# Fitting a nanobody to a sulfurtransferase loop

An isoleucine in a loop of the target, a rhodanese-related sulfurtransferase from Clostridiaceae, lay at the centre of this binding site. The starting nanobody surrounded it with side chains from its framework and all three complementarity-determining regions (CDRs).

Target sequence: MLIIEVLQEWYKNISKSSISTGIQIETTDNCGWCVCIDLFDTAYETKNFDTVCVRKSDDNWFKCIKENGLFKGCGGIQNLEDILNVFYCWIK

Starting nanobody: QLQLVESGGGLVQAGGSMRLSCAASRNLIGYILGWHRQAPGKQRELVAKIDGSFTFYADSVKGRFTISRDNTKNTVYLQMNSLKVEDTAVYYCAAVSYYTRRHYWGQGTQVTVSS

Co-folded model of the target and the binder:
């Protein structure tokens, strides 16, 4: 299953039952990615998440945390899918 | 900090109408606003939400309930028509900021629909 299909299905399911702001994916000023996923009012709000931090180089890194009802991931220019796969592996 | 206070609940006969109000302590521009309800022994469920001009309604209330907002009064409304006994619940006003992702809930107002 493609990661995009996972995100679409996840949002389809939670949008019927919550006022979550959903999934926000942005580029950063330092040629990277920032992902914010609103878990409030979803089954994932209270689900435990262990912080993930991977650093291979200045351009190849990602970090994912869960705090205050939010999944937050950031990473280098080639790391968007790494961030999203962390989320996918956590929700499955 | 955003505070939400619901009002307008009470007892109503089946087939009747009722309007709930939710007063906010500050401007609601940039917020998604919603009404949830929790019936006795059931999980809380989304009833309606409004995001700018976009609205969503649960299938169980579609065509009977209308969510609206008045930004000059910092107030969100739920107009409930053709009420059924099954609509009996505590109704909660909710808001989330697009910018901070912070979530806010009112204390709830009881709606009781008698047959």

Every structure and binding outcome here was predicted from a model of the interface, and none was measured. Numbering runs sequentially along each chain, without an antibody scheme.

The central isoleucine was target Ile19. Along the target chain, Ser15 to Ser18 led into it and Thr21 and Gln24 followed, while Asp38, Phe40 and Asp41 lay nearby. Each variant was built on the best design so far, called the template, and compared with it.

## CDR3 and the target's strands

Bearing His103Leu in CDR3, the binder was predicted to bind less strongly. His103 had hydrogen-bonded to target Asp38 and rested against both that residue and Phe40. The variant could not be placed reliably, plausibly because a leucine side chain offers a carboxylate no hydrogen bond.

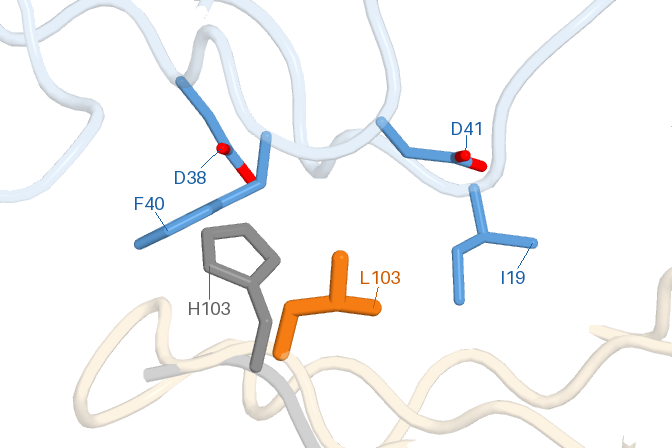
His103Leu beside target Ile19, Asp38, Phe40 and Asp41, with the old side chain gray, the new one orange and target residues blue. In every panel, a dashed line is a polar contact in that particular model; the text follows the consensus of the predictions, so the two can differ.

With Ile32His/Ser97Arg/Tyr98Ile installed, the nanobody was expected to be an inferior binder. Ile32 in CDR1 had lain against target Ile19 and Thr21, while in CDR3 Tyr98 leaned on that threonine and Ser97 grazed it. No dependable complex emerged. A polar histidine may have suited the hydrophobic contact poorly, but no edit could be blamed individually.

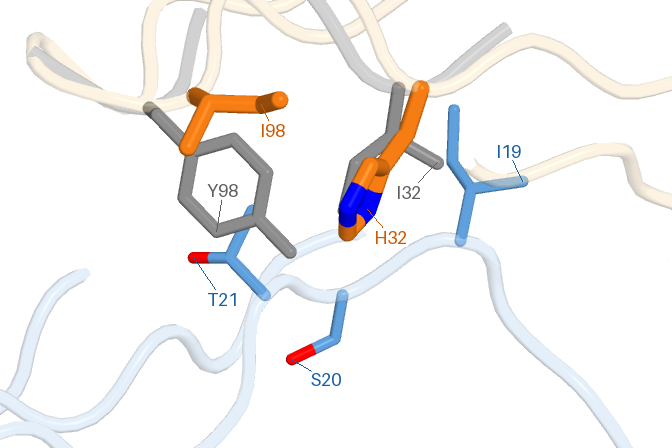
Ile32His and Tyr98Ile beside target Ile19, Ser20 and Thr21.

The Arg101His variant was predicted to bind more avidly and became the template. Arginine at this CDR3 position had hydrogen-bonded to target Thr21 and Gln24 and packed against Thr21. Histidine kept both bonds and moved its packing to target Gln24 and Leu70. Its compact ring seemed to satisfy the polar partners while also covering a hydrophobic side chain.

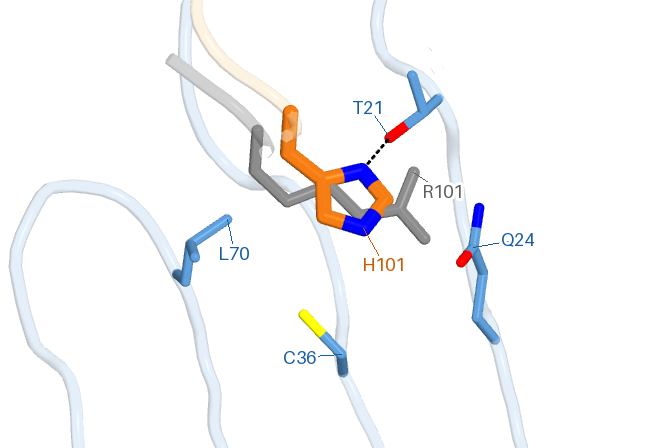
Arg101His beside target Thr21, Gln24, Cys36 and Leu70.

For Ala94Phe/Ala95Met/Tyr98Gln, the prediction was greatly weakened binding. The two CDR3 alanines had only brushed target Ile19, and Tyr98 had rested on target Thr21. The variant had no trustworthy placement. Bulky replacements may have crowded the base of CDR3, although their effect could not be separated from the loss of the tyrosine.

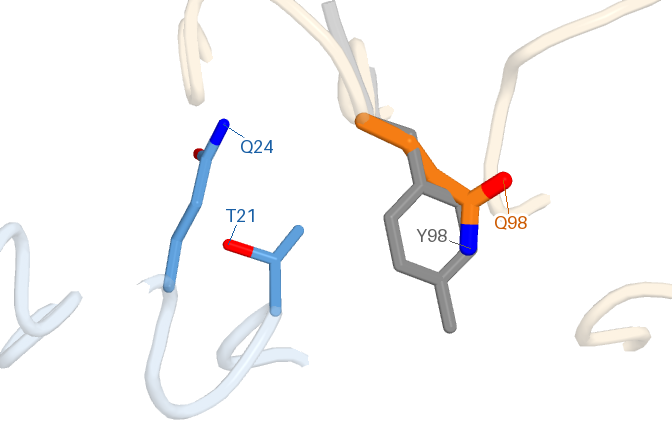
Tyr98Gln beside target Thr21 and Gln24.

## CDR2 and CDR3 on either side of the loop

Introducing Ser53Asp left predicted binding about the same, and the template stayed. Neither residue at this CDR2 position made lasting contact with the target. Elsewhere, target Asp41 lost its hydrogen bond from binder His36 and its packing with binder Trp105, at no evident cost.

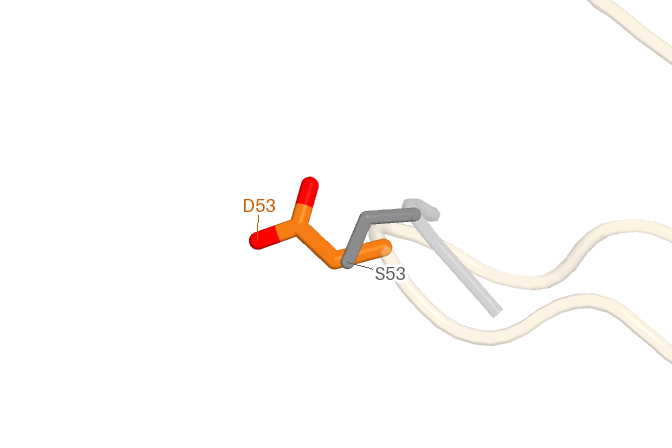
Ser53Asp, with no target residue near enough to draw.

Modelling suggested that Phe56Arg/Tyr98Phe/His101Asn loosened binding. Phe56 in CDR2 had lain along target Lys16, Tyr98 had met target Thr21, and His101 had linked target Thr21, Gln24 and Leu70. The new contacts were too uncertain to read. Arginine might have repelled the lysine, or asparagine might have offered too little packing surface.

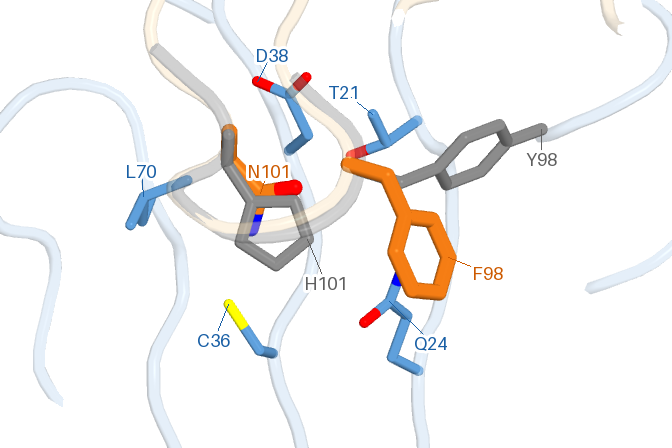
Tyr98Phe and His101Asn, overlaid on the template's pose, beside target Thr21, Gln24 and Leu70.

Bearing Phe56His/Val96Ala/Ser97Asp, the binder was predicted to bind more strongly, and all three edits joined the template. His56 kept the packing against target Lys16 and added a hydrogen bond to its backbone, which a phenylalanine ring cannot make. In CDR3, Ala96 held on to target Ile19 but released Thr21, which Asp97 merely skimmed, as serine had. Binder His36 also regained packing against target Asp41. The new bond or a roomier fit could have helped, but no edit was tested alone.

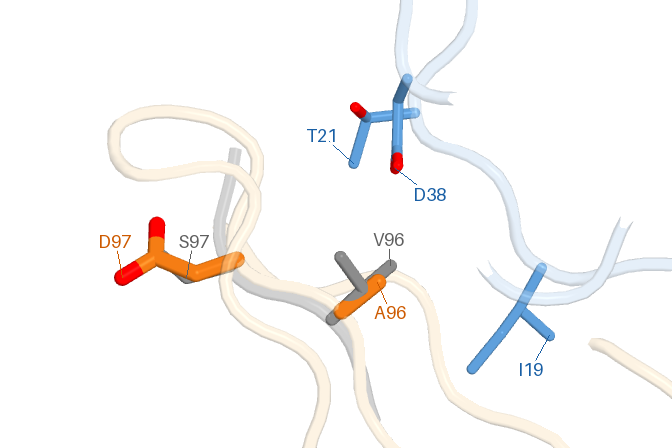
Val96Ala and Ser97Asp beside target Ile19, Thr21 and Asp38.

## Around target Ile19, Thr21 and Gln24

With Leu33Gly installed in CDR1, the nanobody was computed to be a poorer binder. Both residues made only glancing contact with target Ile19. However, binder His36 lost its packing against target Asp41, and binder His56 lost its bond to the target's Lys16 backbone. Leucine may therefore have braced the binding surface in a way flexible glycine could not.

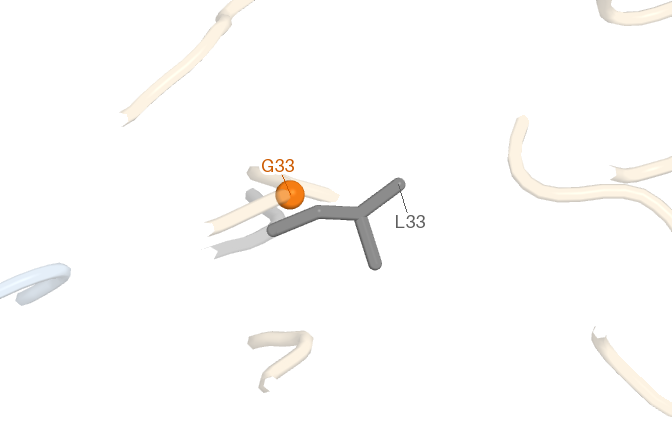
Leu33Gly, with no target residue close enough to show.

The Ala96Arg variant was expected to bind far less avidly than the template. Alanine had sat directly against target Ile19, and with arginine no convincing complex formed. A long, charged side chain probably found neither room nor enough water at this hydrophobic contact.

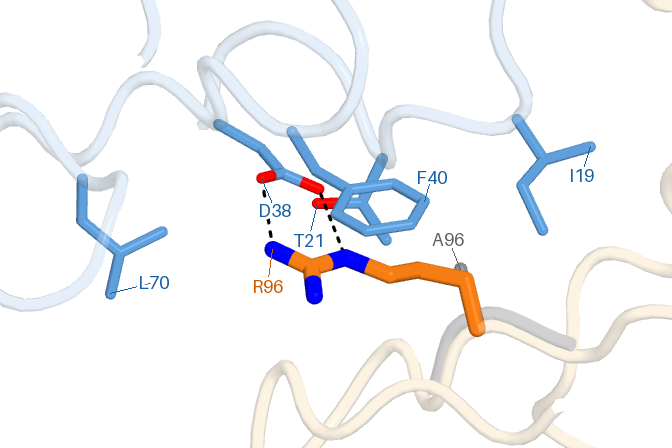
Ala96Arg beside target Ile19, Thr21, Asp38, Phe40 and Leu70.

For His101Val, the computed outcome was weaker binding. Valine still touched target Leu70 and picked up packing against Asp38, but gave up histidine's hydrogen bonds to target Thr21 and Gln24. Packing alone apparently did not make up for them.

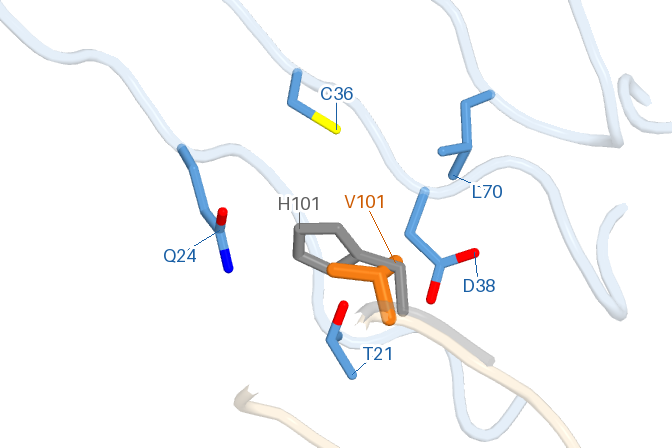
His101Val beside target Thr21, Gln24, Asp38 and Leu70.

Introducing Leu33Phe left modelled binding essentially intact, and the edit was not kept. Like leucine, phenylalanine only grazed target Ile19. Together with the glycine result, this suggested that the position needed hydrophobic bulk for support and was less particular about shape.

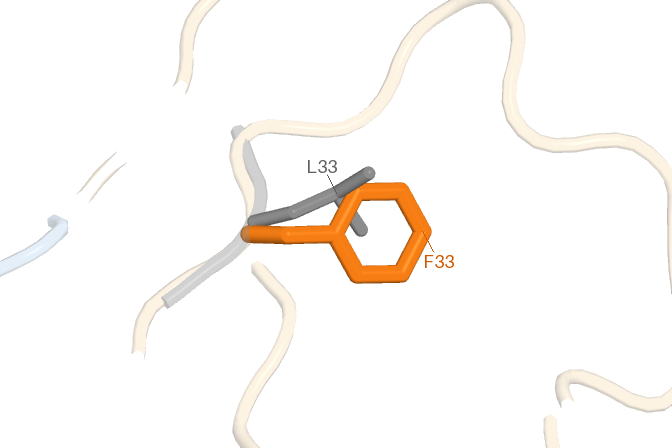
Leu33Phe, with no target residue within drawing range.

Modelling indicated that Ile32Met/Ala96Ile/Tyr98His loosened binding sharply. Binder Ile32 and Ala96 had both pressed against target Ile19, and in this template Tyr98 made a backbone hydrogen bond to target Gln24. The variant's position was unresolved. Crowding by the branched isoleucine at 96 would fit the arginine result, though the other edits may have contributed.

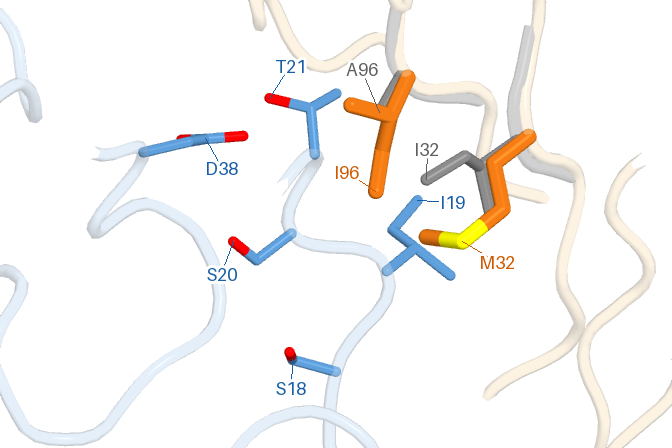
Ile32Met and Ala96Ile, overlaid on the template's pose, beside target Ser18, Ile19, Thr21 and Asp38.

Bearing Tyr98Lys, the binder was predicted to bind more strongly, and this variant became the template. The backbone hydrogen bond to target Gln24 disappeared, and lysine made only faint contact with target Thr21 and Gln24. These contacts did not explain the gain.

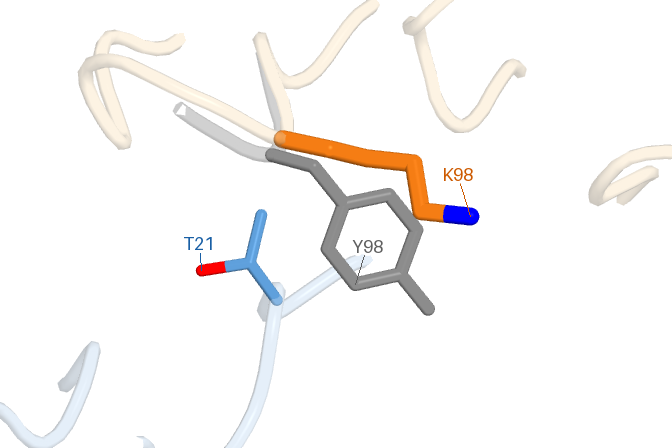
Tyr98Lys beside target Thr21.

## The rim of the interface

With Ser53Asp installed on this newer template, the nanobody was expected to be an equivalent binder, and serine stayed. Once again, neither residue engaged the target steadily, so the added charge presumably had little to attract or repel.

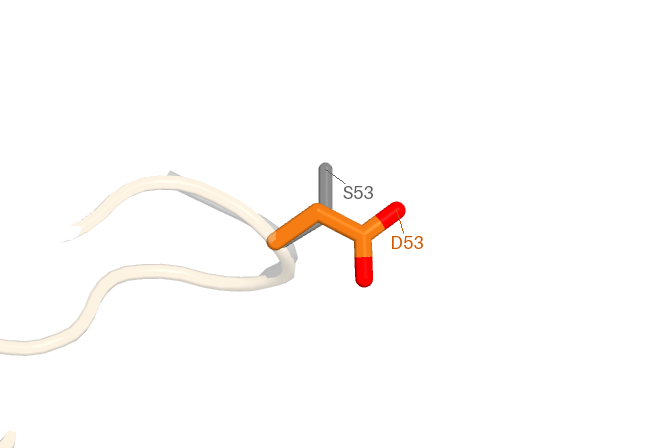
Ser53Asp, with no target residue close enough to appear.

The Asp97Asn variant was predicted to bind much as the template did and was not carried forward. Both side chains only skimmed target Thr21. Since asparagine keeps roughly the same shape without the charge, the earlier gain from Phe56His/Val96Ala/Ser97Asp probably did not depend on an acid here.

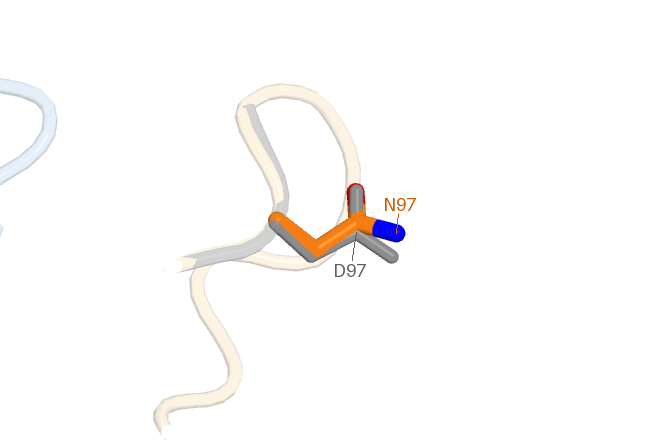
Asp97Asn, with no target residue near enough to show.

## The central loop and its neighbouring strands

For Ile32Ser/Gly34Tyr/His56Trp, the prediction was much weaker binding. In CDR1, Ile32 had covered target Ile19 and Thr21, and Gly34 had just reached Ile19. In CDR2, His56 had rested on target Lys16. No reliable arrangement was found for the variant. Serine removed hydrophobic surface while tyrosine and tryptophan added bulk, and any of these could have spoiled the fit.

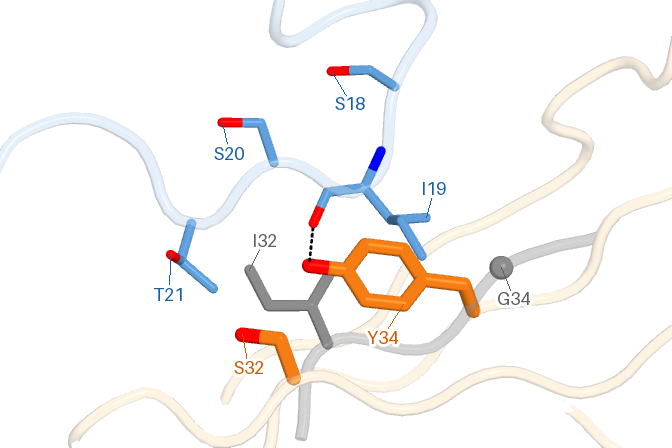
Gly34Tyr and Ile32Ser beside target Ser18, Ile19, Ser20 and Thr21.

Introducing Ser53Gly/Lys98Arg/His101Tyr lowered predicted binding. Binder position 53 still had no steady partner, and position 98 remained marginal. Tyr101 packed against target Gln24, Cys36 and Leu70 but lacked histidine's hydrogen bonds to Thr21 and Gln24. That loss echoed His101Val and offered a plausible cause, although this variant did not isolate it.

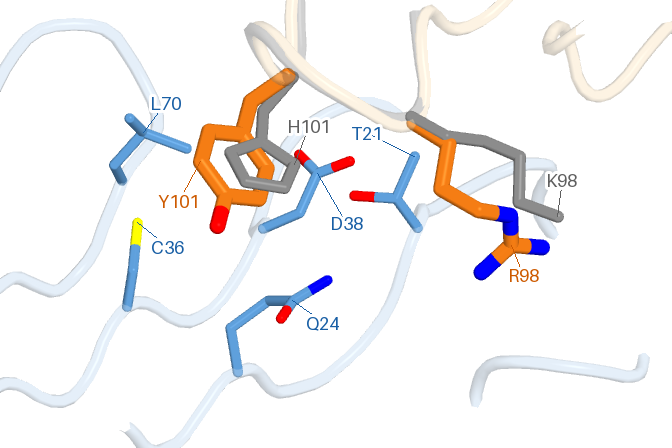
His101Tyr and Lys98Arg beside target Thr21, Gln24, Cys36 and Leu70.

Modelling suggested that His103Asp loosened binding severely. His103 had nestled against target Ile19, Asp38 and Phe40 while hydrogen-bonding to Asp38, and the variant yielded no credible complex. Aspartate would probably have set one negative charge against another, besides removing the ring's packing surface.

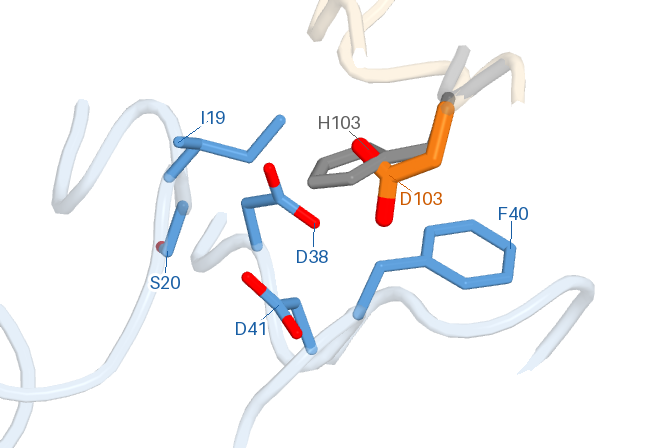
His103Asp, overlaid on the template's pose, beside target Ile19, Asp38, Phe40 and Asp41.

## The interface as a whole

The best design carried Phe56His/Val96Ala/Ser97Asp/Tyr98Lys/Arg101His. It was predicted to bind far better than the starting nanobody, with moderate confidence in the modelled interface.

Final nanobody: QLQLVESGGGLVQAGGSMRLSCAASRNLIGYILGWHRQAPGKQRELVAKIDGSFTHYADSVKGRFTISRDNTKNTVYLQMNSLKVEDTAVYYCAAADKYTHRHYWGQGTQVTVSS

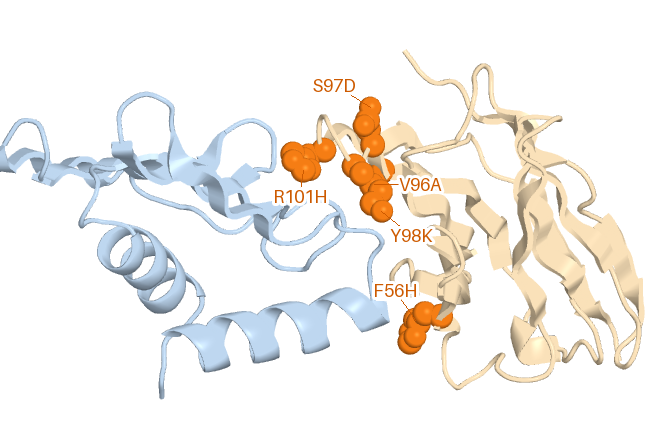
The final complex, with the target pale blue, the binder pale orange and the side chains that differ from the start as orange spheres.

The predictions favored a close fit around target Ile19, made by binder Ile32, His36, Lys49, Ala96 and His103. A small side chain suited position 96. Hydrophobic Ile32 also appeared worth keeping, though it was only ever changed alongside other residues.

The clearest preferences were for histidines that combined hydrogen bonding with packing. Binder His101 bonded to target Thr21 and Gln24 while touching Leu70, and binder His103 bonded to target Asp38 while touching Phe40. Binder His56 rested on target Lys16, although its hydrogen bond did not persist in the final model. The unedited binder residues Leu46 and Lys49 held the target's Ser15 to Ser18 stretch, and His36 and Trp105 met target Asp41, so alternatives there remained untested.

Away from these contacts, the predictions accepted leucine or phenylalanine at binder position 33, serine or aspartate at 53, and aspartate or asparagine at 97, and they preferred lysine to tyrosine at 98. They disfavored glycine at 33, arginine at 96, combinations that added bulk near target Ile19, and replacements for His101 or His103, above all an acid facing target Asp38.